# Reading the GrdX interface: one change at a time

The surface to picture is a patch on GrdX protein from Eubacteriales, built from helical stretches and the loops beside them. It mixes oily side chains with charged ones and with exposed backbone that can take part in hydrogen bonds. The binder is a small protein of 73 residues that lays a helix, a strand and a connecting loop across this patch.

Target sequence: MEGKIIMVTNNPALKQSHYPDVEKIYIEEKGIQNVLCYVRDQIHKGHRLLTHPLSGSLKPNENPYKSILISKNCVQVDFAQLEIVENCIESARKFIEGKRLPDYGQKVMNDFMIVDKTIIESGLKK

Starting binder sequence: GRRLRIRLEDGILIVRDENGNVVVESDEMRKILESLGLEEGEFEMVIELNPEDPEEIYLMAVQLIIAYFQQNQ

The two are predicted to dock like this:
Amino acid sequence: MEGKIIMVTNNPALKQSHYPDVEKIYIEEKGIQNVLCYVRDQIHKGHRLLTHPLSGSLKPNENPYKSILISKNCVQVDFAQLEIVENCIESARKFIEGKRLPDYGQKVMNDFMIVDKTIIESGLKK
Amino acid sequence: GRRLRIRLEDGILIVRDENGNVVVESDEMRKILESLGLEEGEFEMVIELNPEDPEEIYLMAVQLIIAYFQQNQ
């Protein structure tokens, strides 16, 4: 099967990247909410989480770049995984509503891109 | 970018720059990992970043460490 994995990402450092057997869905908006919601919708269609939606996060959305791996193949919807992503969406919503992100500047934003890329590439090696 | 060496040992997070200078030192990682239900272990990574502020370096190191233990537990 071609493209056994879908990477859903808002990270510009991954926009032009190519990995074997990985299909990429790029989301233009910064902030993790659109990535999480897209993944939730795919789980409703039978895709499975392959990485935790808030991997690396102590405070959701503090790094506005997020990448998540899901399965290309659809199976019966896994409600335990749906619960995981819904909890992540709610946690992110609460954090965003309670706090404005600092204006980090471009150097810090580039480093956040590197951190997210490092995390998701480690997930590909599992 | 600057090469940073991130190390967690015995609950102590130390980040060194390429000259060996300590740019971050923290004893908070045990508490952080426990709050996430993760078992403490050892971690080391070399990563090239453009550090400006020790607090930002700390944040990024914490993200990398959390992800590592989540993936390996």

On the target, the helical part of the patch runs from Lys107 to Gly123, with Asp111, Phe112, Ile114, Val115 and Thr118 near its middle. The loops add His52 to Leu58, Glu62, Asn63, Tyr104 and Lys126. On the binder, strand 4 brings Met45, Ile47 and Leu49 against the target's helical residues. The loop after it carries Asn50 and Glu52, which meet Asp111 and Lys107. Helix 2, from Glu56 to Gln71, supplies most of the remaining contacts, while Ile32 and Leu36 on helix 1 rest against the target's Leu58.

Structures and binding outcomes alike are computed here; no experiment stands behind them. Each trial is compared with the working design, meaning the best version so far, and a change is kept only if it is predicted to bind better.

## L59M

Evaluate L59M, a change on the binder's helix 2: better binder, worse binder, or equivalent?

Better binder, by prediction, so Met59 enters the working design. Leu59 sits against the target's Glu62 and Phe112, and Met59 rests on the same two residues. The contact list therefore doesn't explain the gain. One possibility is that methionine's longer, more flexible chain fits beside the Phe112 ring a little better.

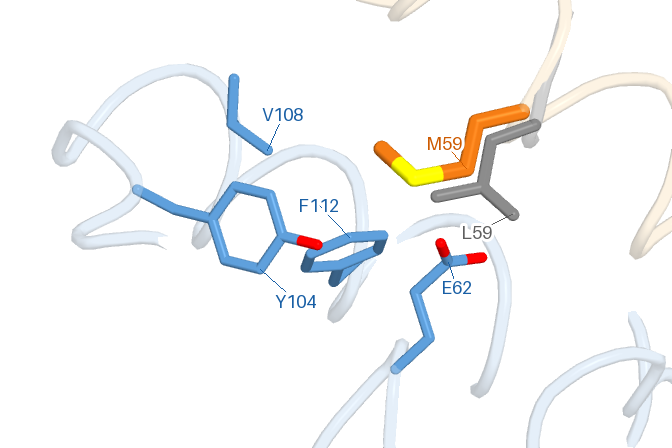
Close-up of L59M, with the old side chain gray, the new one orange and the target's residues blue, including Glu62, Tyr104, Val108 and Phe112. Each close-up shows one of several predicted models, with close polar atoms joined by dashes; the description keeps to bonds found in a majority of the models.

## Q70R

Does Q70R leave the target bound more firmly than the working design does?

No, far less firmly, according to the model, and Gln70 stays. Gln70 lies late in helix 2, where its side chain hydrogen-bonds to the backbone of the target's Gly56. Arg70 gives up that bond, bonds instead to the backbone of Ser55 and Ser57, and leans on His52. Hydrogen bonds are still present, so their number isn't the issue; perhaps the longer, charged side chain suits this loop poorly.

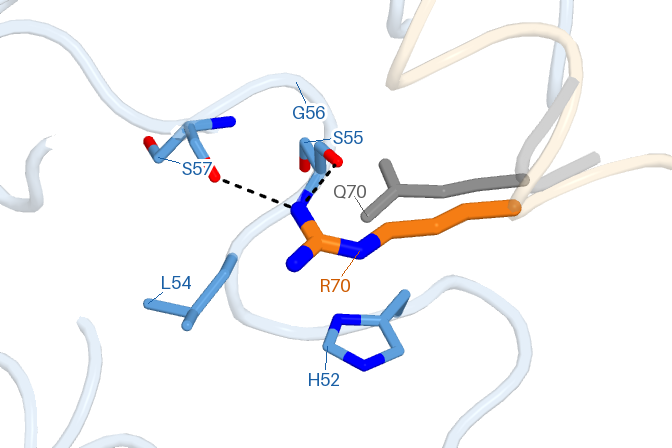
Close-up of Q70R with the target's His52, Leu54, Ser55, Gly56 and Ser57.

## E48D

Would the E48D variant be preferred over the working design for engaging the target?

No; neither is predicted to bind better, and Glu48 is retained. This strand 4 residue only grazes the target's Ile114, and Asp48 does the same. Both side chains are negative, and they differ by a single carbon in length. Leu36 on helix 1 loses its packing against Leu58 in this model, with no visible cost to the prediction.

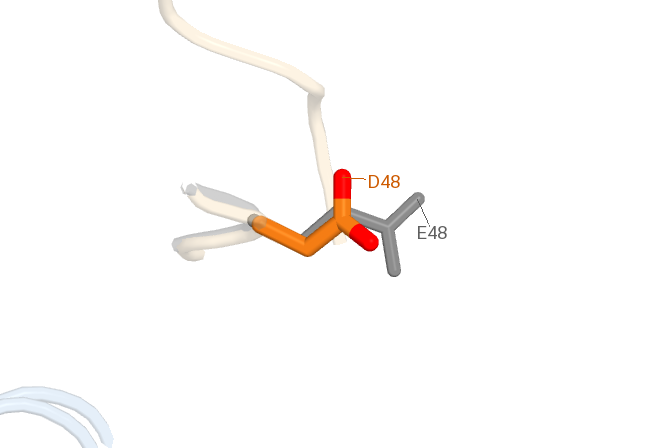
Close-up of E48D, where no target residue is close enough to be drawn.

## Q70H

Suppose Q70H were introduced into the binder. What would happen to its binding?

It would probably weaken a great deal, so the working design keeps Gln70. His70 packs against the target's His52 and Ser55 but no longer bonds to the Gly56 backbone. Arg70 loses that same bond, and the two variants fare similarly. The shared loss suggests that glutamine's link to Gly56 matters, though the model can't prove it.

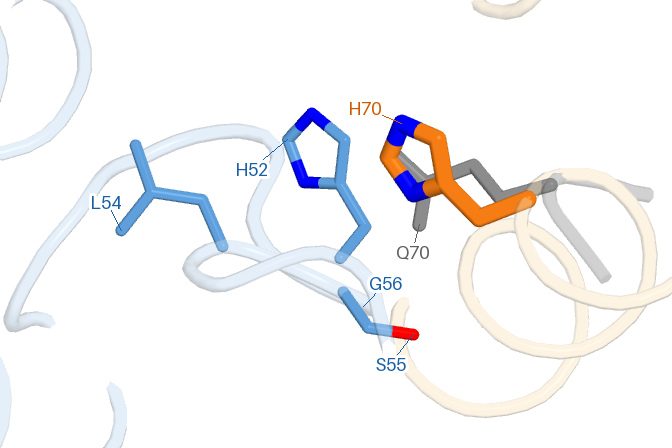
Close-up of Q70H with the target's His52, Leu54, Ser55 and Gly56.

## E56Y

Evaluate E56Y, at the start of helix 2: better binder, worse binder, or equivalent?

Better binder, the model predicts, and Tyr56 is carried forward. Glu56 packs against the target's Val108 alone, while Tyr56 covers both Val108 and Tyr104. A likely reason is that a larger, less polar side chain suits these two neighbors better than a charged one. Elsewhere Gln63 loses its packing on Val115, which evidently doesn't cancel the predicted gain.

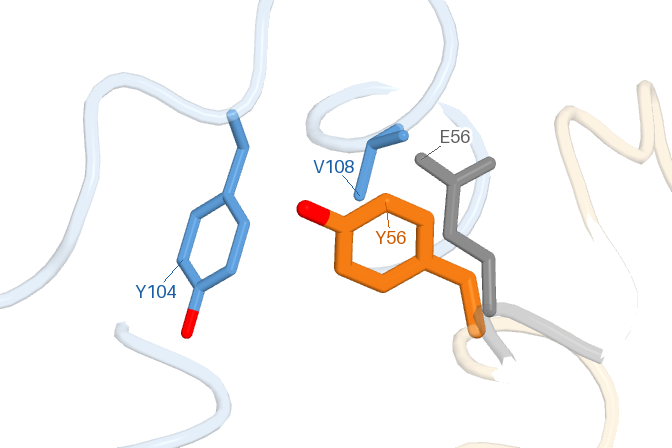
Close-up of E56Y with the target's Tyr104 and Val108.

## E52M

Does E52M, in the loop before helix 2, leave the target bound more firmly than the working design does?

No, just as firmly, by prediction, and Glu52 remains. In the starting model Glu52 forms a salt bridge with the target's Lys107, but in the working design it has only a marginal contact there. Met52 has no lasting contact with the target at all. With so little to lose, an even result is unsurprising, despite the opposite charges of Glu52 and Lys107.

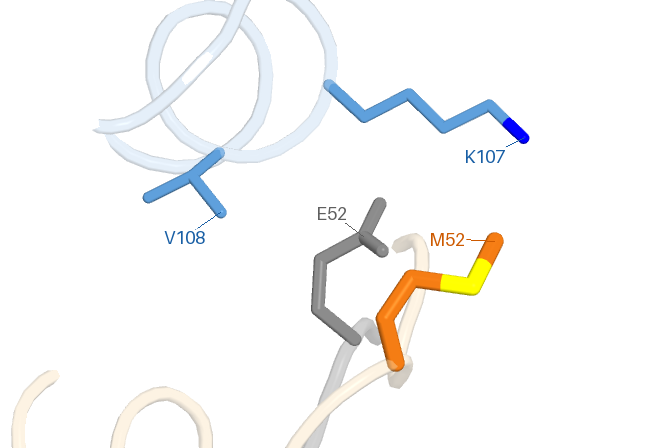
Close-up of E52M with the target's Lys107 and Val108.

## P51V

Would the P51V variant be preferred over the working design for engaging the target?

Yes, it is predicted to bind better, and Val51 joins the working design. Pro51, in the same loop, hardly meets the target's Asp111. Val51 packs on Lys107, Val108 and Asp111, and its backbone hydrogen-bonds to Asp111. Proline has no backbone N–H to offer, so removing it may be part of the benefit. The neighboring Asn50 also gains packing on Lys107 and Asp111, and Gln63 settles against Val115 again.

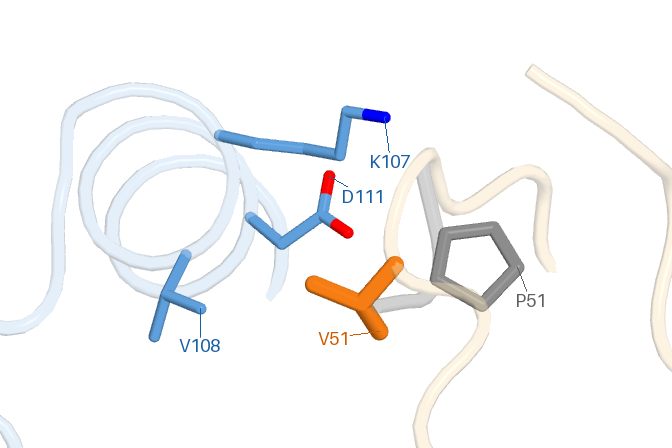
Close-up of P51V with the target's Lys107, Val108 and Asp111.

## V51R

Suppose V51R were introduced into the binder. What would happen to its binding?

It would probably weaken, so Val51 stays. Arg51 keeps the backbone bond to Asp111 and the packing on Val108, but loses its packing on Lys107 and Asp111. Nearby, Leu49 comes away from Ile114 and Asn50 no longer packs on Asp111. Placing a positive side chain near the positive Lys107 is a plausible part of the problem. Since the backbone bond survives, its loss can't be the cause.

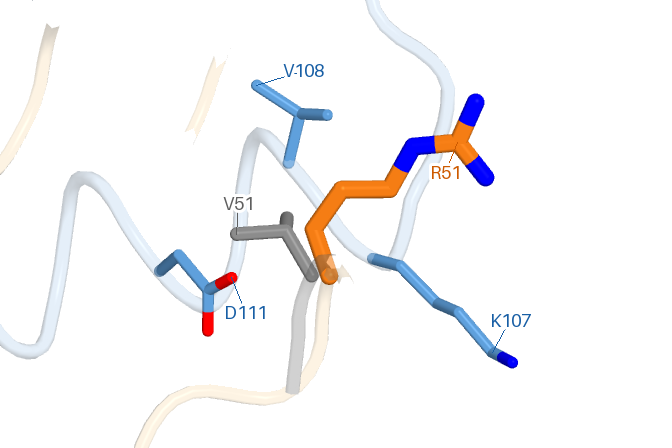
Close-up of V51R with the target's Lys107, Val108 and Asp111.

## Q63N

Evaluate Q63N, midway along helix 2: better binder, worse binder, or equivalent?

Equivalent, as far as the model can tell, and Gln63 is kept. Gln63 packs on the target's Gly56 and Val115 and hydrogen-bonds to the target's own Asn63. The binder's shorter Asn63 gives up all of that but bonds to the backbone of Gly56. The new bond may offset what is lost, since both side chains end in the same polar amide group.

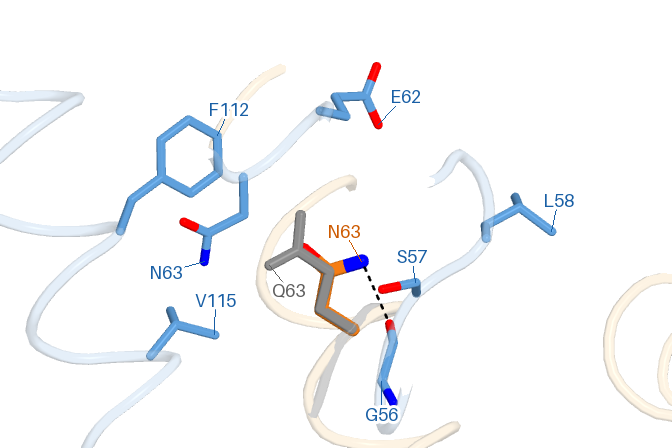
Close-up of Q63N with the target's Gly56, Ser57, Leu58, Glu62, Asn63, Phe112 and Val115.

## V51I

Does V51I leave the target bound more firmly than the working design does?

No, just as firmly, the model expects, so Val51 holds its place. Ile51 keeps every contact that Val51 makes: packing on Lys107, Val108 and Asp111, plus the backbone bond to Asp111. The two side chains are both oily and differ by one carbon, which fits the even result. Gln63 loses its packing on Val115 here, without a predicted penalty.

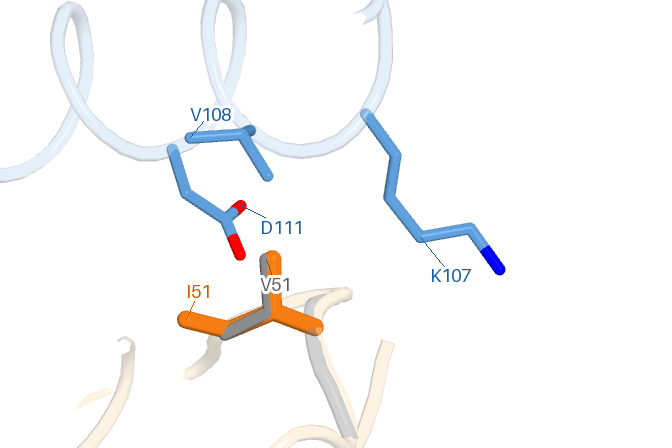
Close-up of V51I with the target's Lys107, Val108 and Asp111.

## M60N

Would the M60N variant be preferred over the working design for engaging the target?

No; neither is predicted to bind better, and Met60 stays. On helix 2, Met60 packs on Asp111, Phe112 and Val115. Asn60 still reaches Phe112 and Val115 but not Asp111, and the binder's Asn50 loses its packing on Lys107. A smaller, polar residue might be expected to cost something on this partly oily patch, yet the prediction shows no clear cost, and the contacts don't say why.

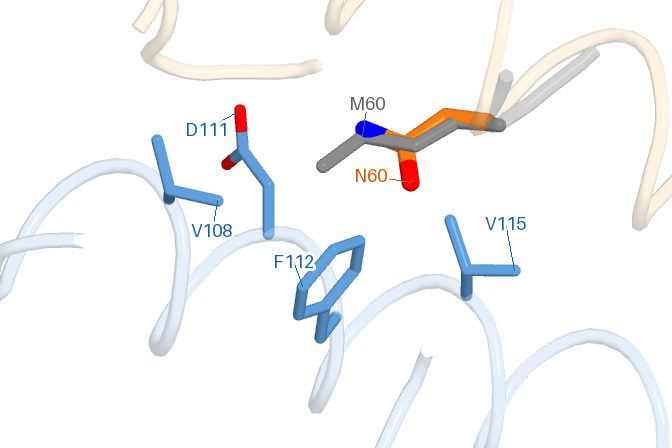
Close-up of M60N with the target's Val108, Asp111, Phe112 and Val115.

## M45D

Suppose M45D were introduced into the binder. What would happen to its binding?

Probably little change at all, and the working design keeps Met45. This strand 4 residue packs on the target's Thr118, while Asp45 makes no steady contact. Swapping an oily side chain for a charged one removes the contact without a predicted loss, which suggests that the Met45 contact contributes little.

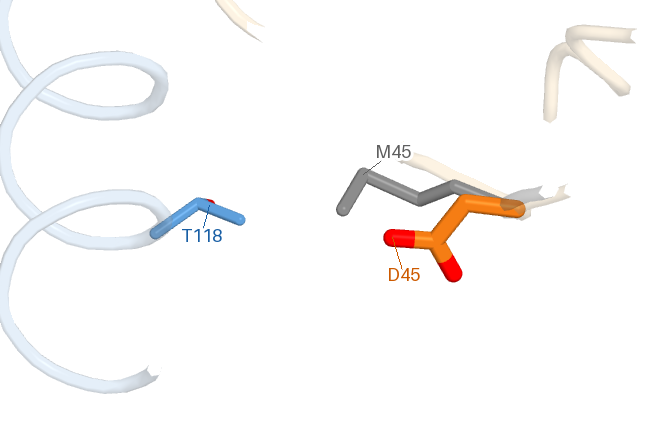
Close-up of M45D with the target's Thr118.

## S35L

Evaluate S35L, on the binder's helix 1: better binder, worse binder, or equivalent?

Equivalent, by prediction, so Ser35 remains. Ser35 lies at the fringe of the interface, with only a glancing contact to the target's Leu58. Leu35 is larger and oilier, yet gets no firmer hold on Leu58. Extra oily surface seems to bring little when it doesn't reach a partner. Gln63 again loses its packing on Val115.

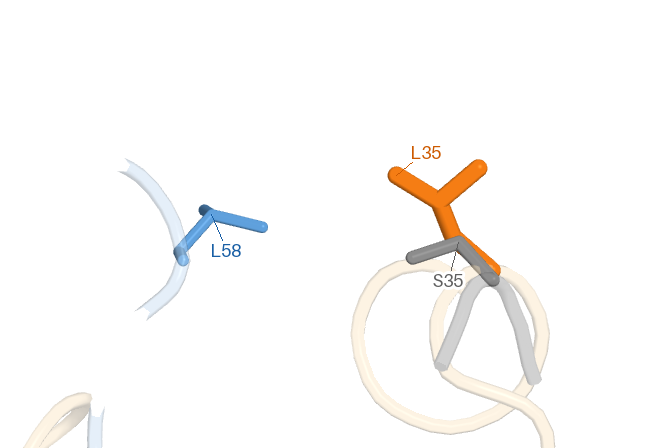
Close-up of S35L with the target's Leu58.

## L64V

Does L64V leave the target bound more firmly than the working design does?

No, just as firmly, in the model's estimate, and Leu64 is retained. Leu64, on helix 2, packs on Val115 and Thr118. The shorter Val64 manages only marginal contact with Val115 and Ile119. The lost packing would suggest weaker binding, but none is predicted, so this contact alone doesn't appear decisive.

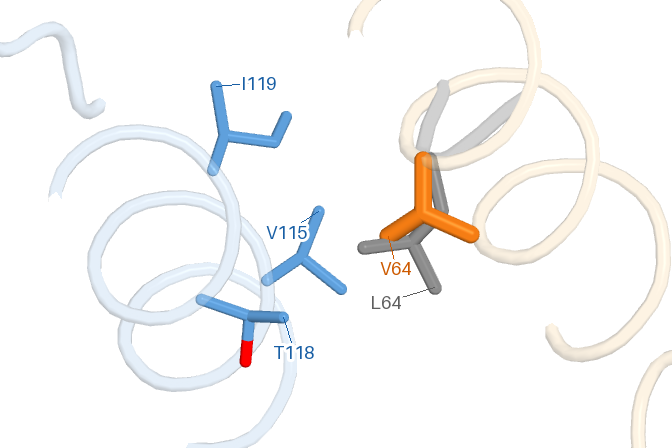
Close-up of L64V with the target's Val115, Thr118 and Ile119.

## A67Y

Would the A67Y variant be preferred over the working design for engaging the target?

No, the working design is predicted to bind better, and Ala67 stays. Ala67 makes one small contact on helix 2, against Ile119. Tyr67 makes more: it packs on Ser55, Ile119 and Ser122 and hydrogen-bonds to the backbone of Ile119 and Gly123. Meanwhile, Gln71 loses its bond to the Ile119 backbone and its packing on Ser122. The likeliest reading is that a bulky ring crowds a spot suited to a small residue. More contacts don't guarantee a better prediction.

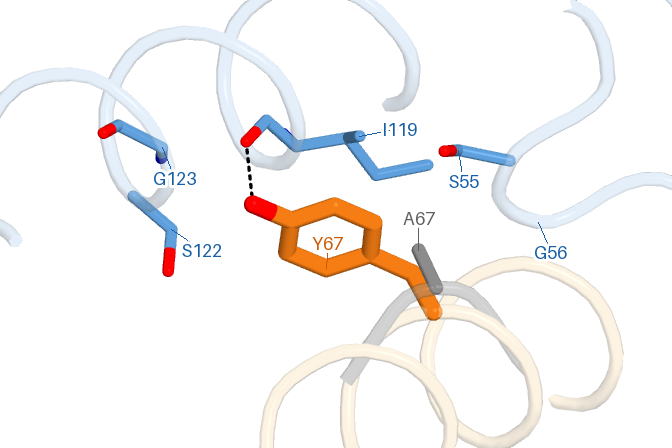
Close-up of A67Y with the target's Ser55, Gly56, Ile119, Ser122 and Gly123.

## N50F

Suppose N50F were introduced into the binder. What would happen to its binding?

Probably little change at all, so Asn50 is kept. This loop residue packs on Lys107 and Asp111, and both its backbone and its side chain hydrogen-bond to Asp111. Phe50 retains the packing and the backbone bond, loses the side-chain bond, and adds packing on Asn110 and Ile114. The broad, oily ring may make up for the missing polar contact.

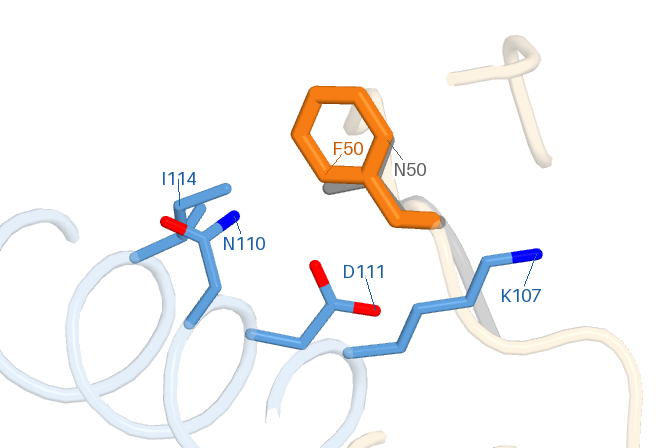
Close-up of N50F with the target's Lys107, Asn110, Asp111 and Ile114.

## Y56M

Evaluate Y56M, which revisits the start of helix 2: better binder, worse binder, or equivalent?

Equivalent, the model predicts, and Tyr56 stays. Met56 packs on Tyr104 and Val108, just as Tyr56 does. Since methionine has no ring, aromaticity doesn't seem essential here; a sizeable, largely nonpolar side chain that covers both residues appears to be enough.

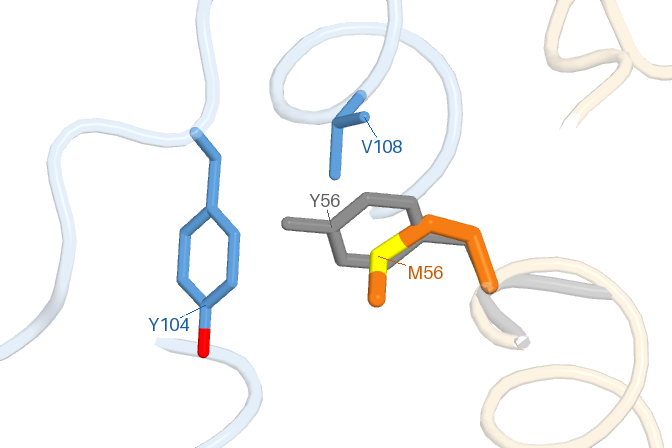
Close-up of Y56M with the target's Tyr104 and Val108.

## Q71E

Does Q71E, near the end of helix 2, leave the target bound more firmly than the working design does?

No, just as firmly, by prediction, and Gln71 remains. Gln71 bonds through its side chain to Ser122 and to the backbone of Ile119, and through its own backbone to Lys126. Glu71 keeps the Ser122 bond and the packing there, drops the other two bonds, and packs on Lys126. Attraction between the negative Glu71 and the positive Lys126 may compensate.

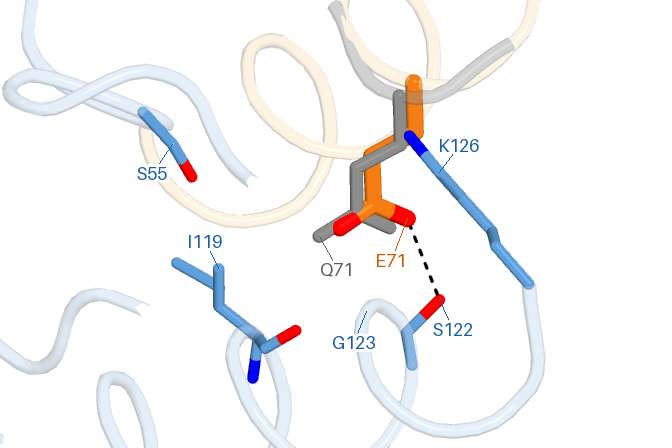
Close-up of Q71E with the target's Ser55, Ile119, Ser122, Gly123 and Lys126.

## M45R

Would the M45R variant be preferred over the working design for engaging the target?

No; neither is predicted to bind better, and Met45 keeps its place. Arg45 still packs on Thr118, as Met45 does, while Gln63 loses its packing on Val115. Asp45 has no steady contact and also comes out even, so this position seems to tolerate oily, negative and positive side chains alike.

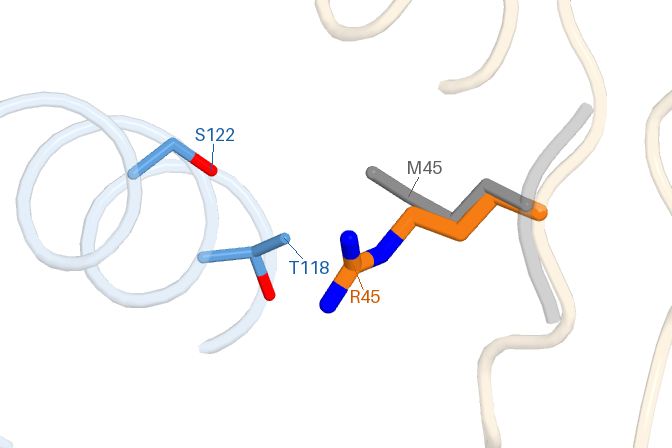
Close-up of M45R with the target's Thr118 and Ser122.

## The best design overall

The best design is the one that carries L59M/E56Y/P51V. It is predicted to bind far better than the starting binder, and the model is confident about how it sits on the target.

Final binder sequence: GRRLRIRLEDGILIVRDENGNVVVESDEMRKILESLGLEEGEFEMVIELNVEDPEYIYMMAVQLIIAYFQQNQ

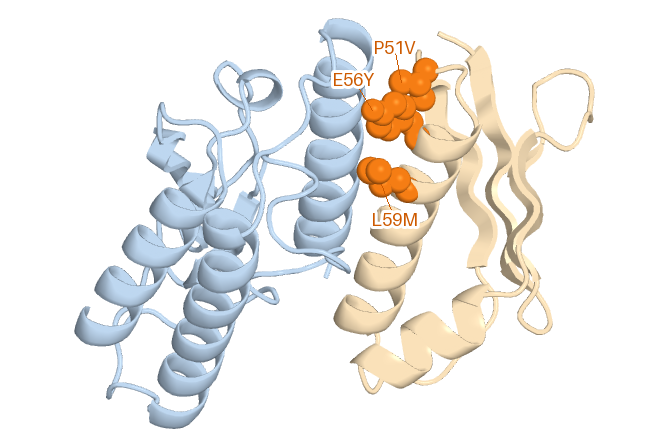
The whole final complex, with the target pale blue, the binder pale orange, and the side chains that differ from the start shown as orange spheres.

## What this target wants from a binder

The predictions favor a snug, mostly oily fit at the loop and the start of helix 2. Position 51 does best with a compact aliphatic residue: valine and isoleucine come out alike, while proline and arginine both rank below valine. Position 56 favors a sizeable, largely nonpolar residue that covers Tyr104 and Val108, whether tyrosine or methionine, over glutamate. At position 59, methionine is preferred to leucine beside Glu62 and Phe112, for reasons the contacts leave open.

Position 70 is the most sensitive one tried. Glutamine, bonded to the Gly56 backbone, is strongly favored over arginine and histidine. Position 67 favors small alanine over bulky tyrosine, even though the tyrosine touches more of the target.

Other positions look forgiving. The substitutions tried at 45, 48, 50, 52, 60, 63, 64 and 71 alter or remove contacts without a clear predicted effect, and leucine at 35 adds nothing. That tolerance covers only the residues tested, one at a time; several such losses together might still add up. Ile32, Ile47, Leu49 and Ile66 also line the modelled interface, but no trial changes them, so their importance remains an open question.

For a new binder, then, the predictions favor keeping Gln70 and Ala67, filling the space around Lys107, Val108 and Tyr104 with well-fitted nonpolar side chains, and avoiding arginine at 51. They also advise against judging a change by its number of contacts alone.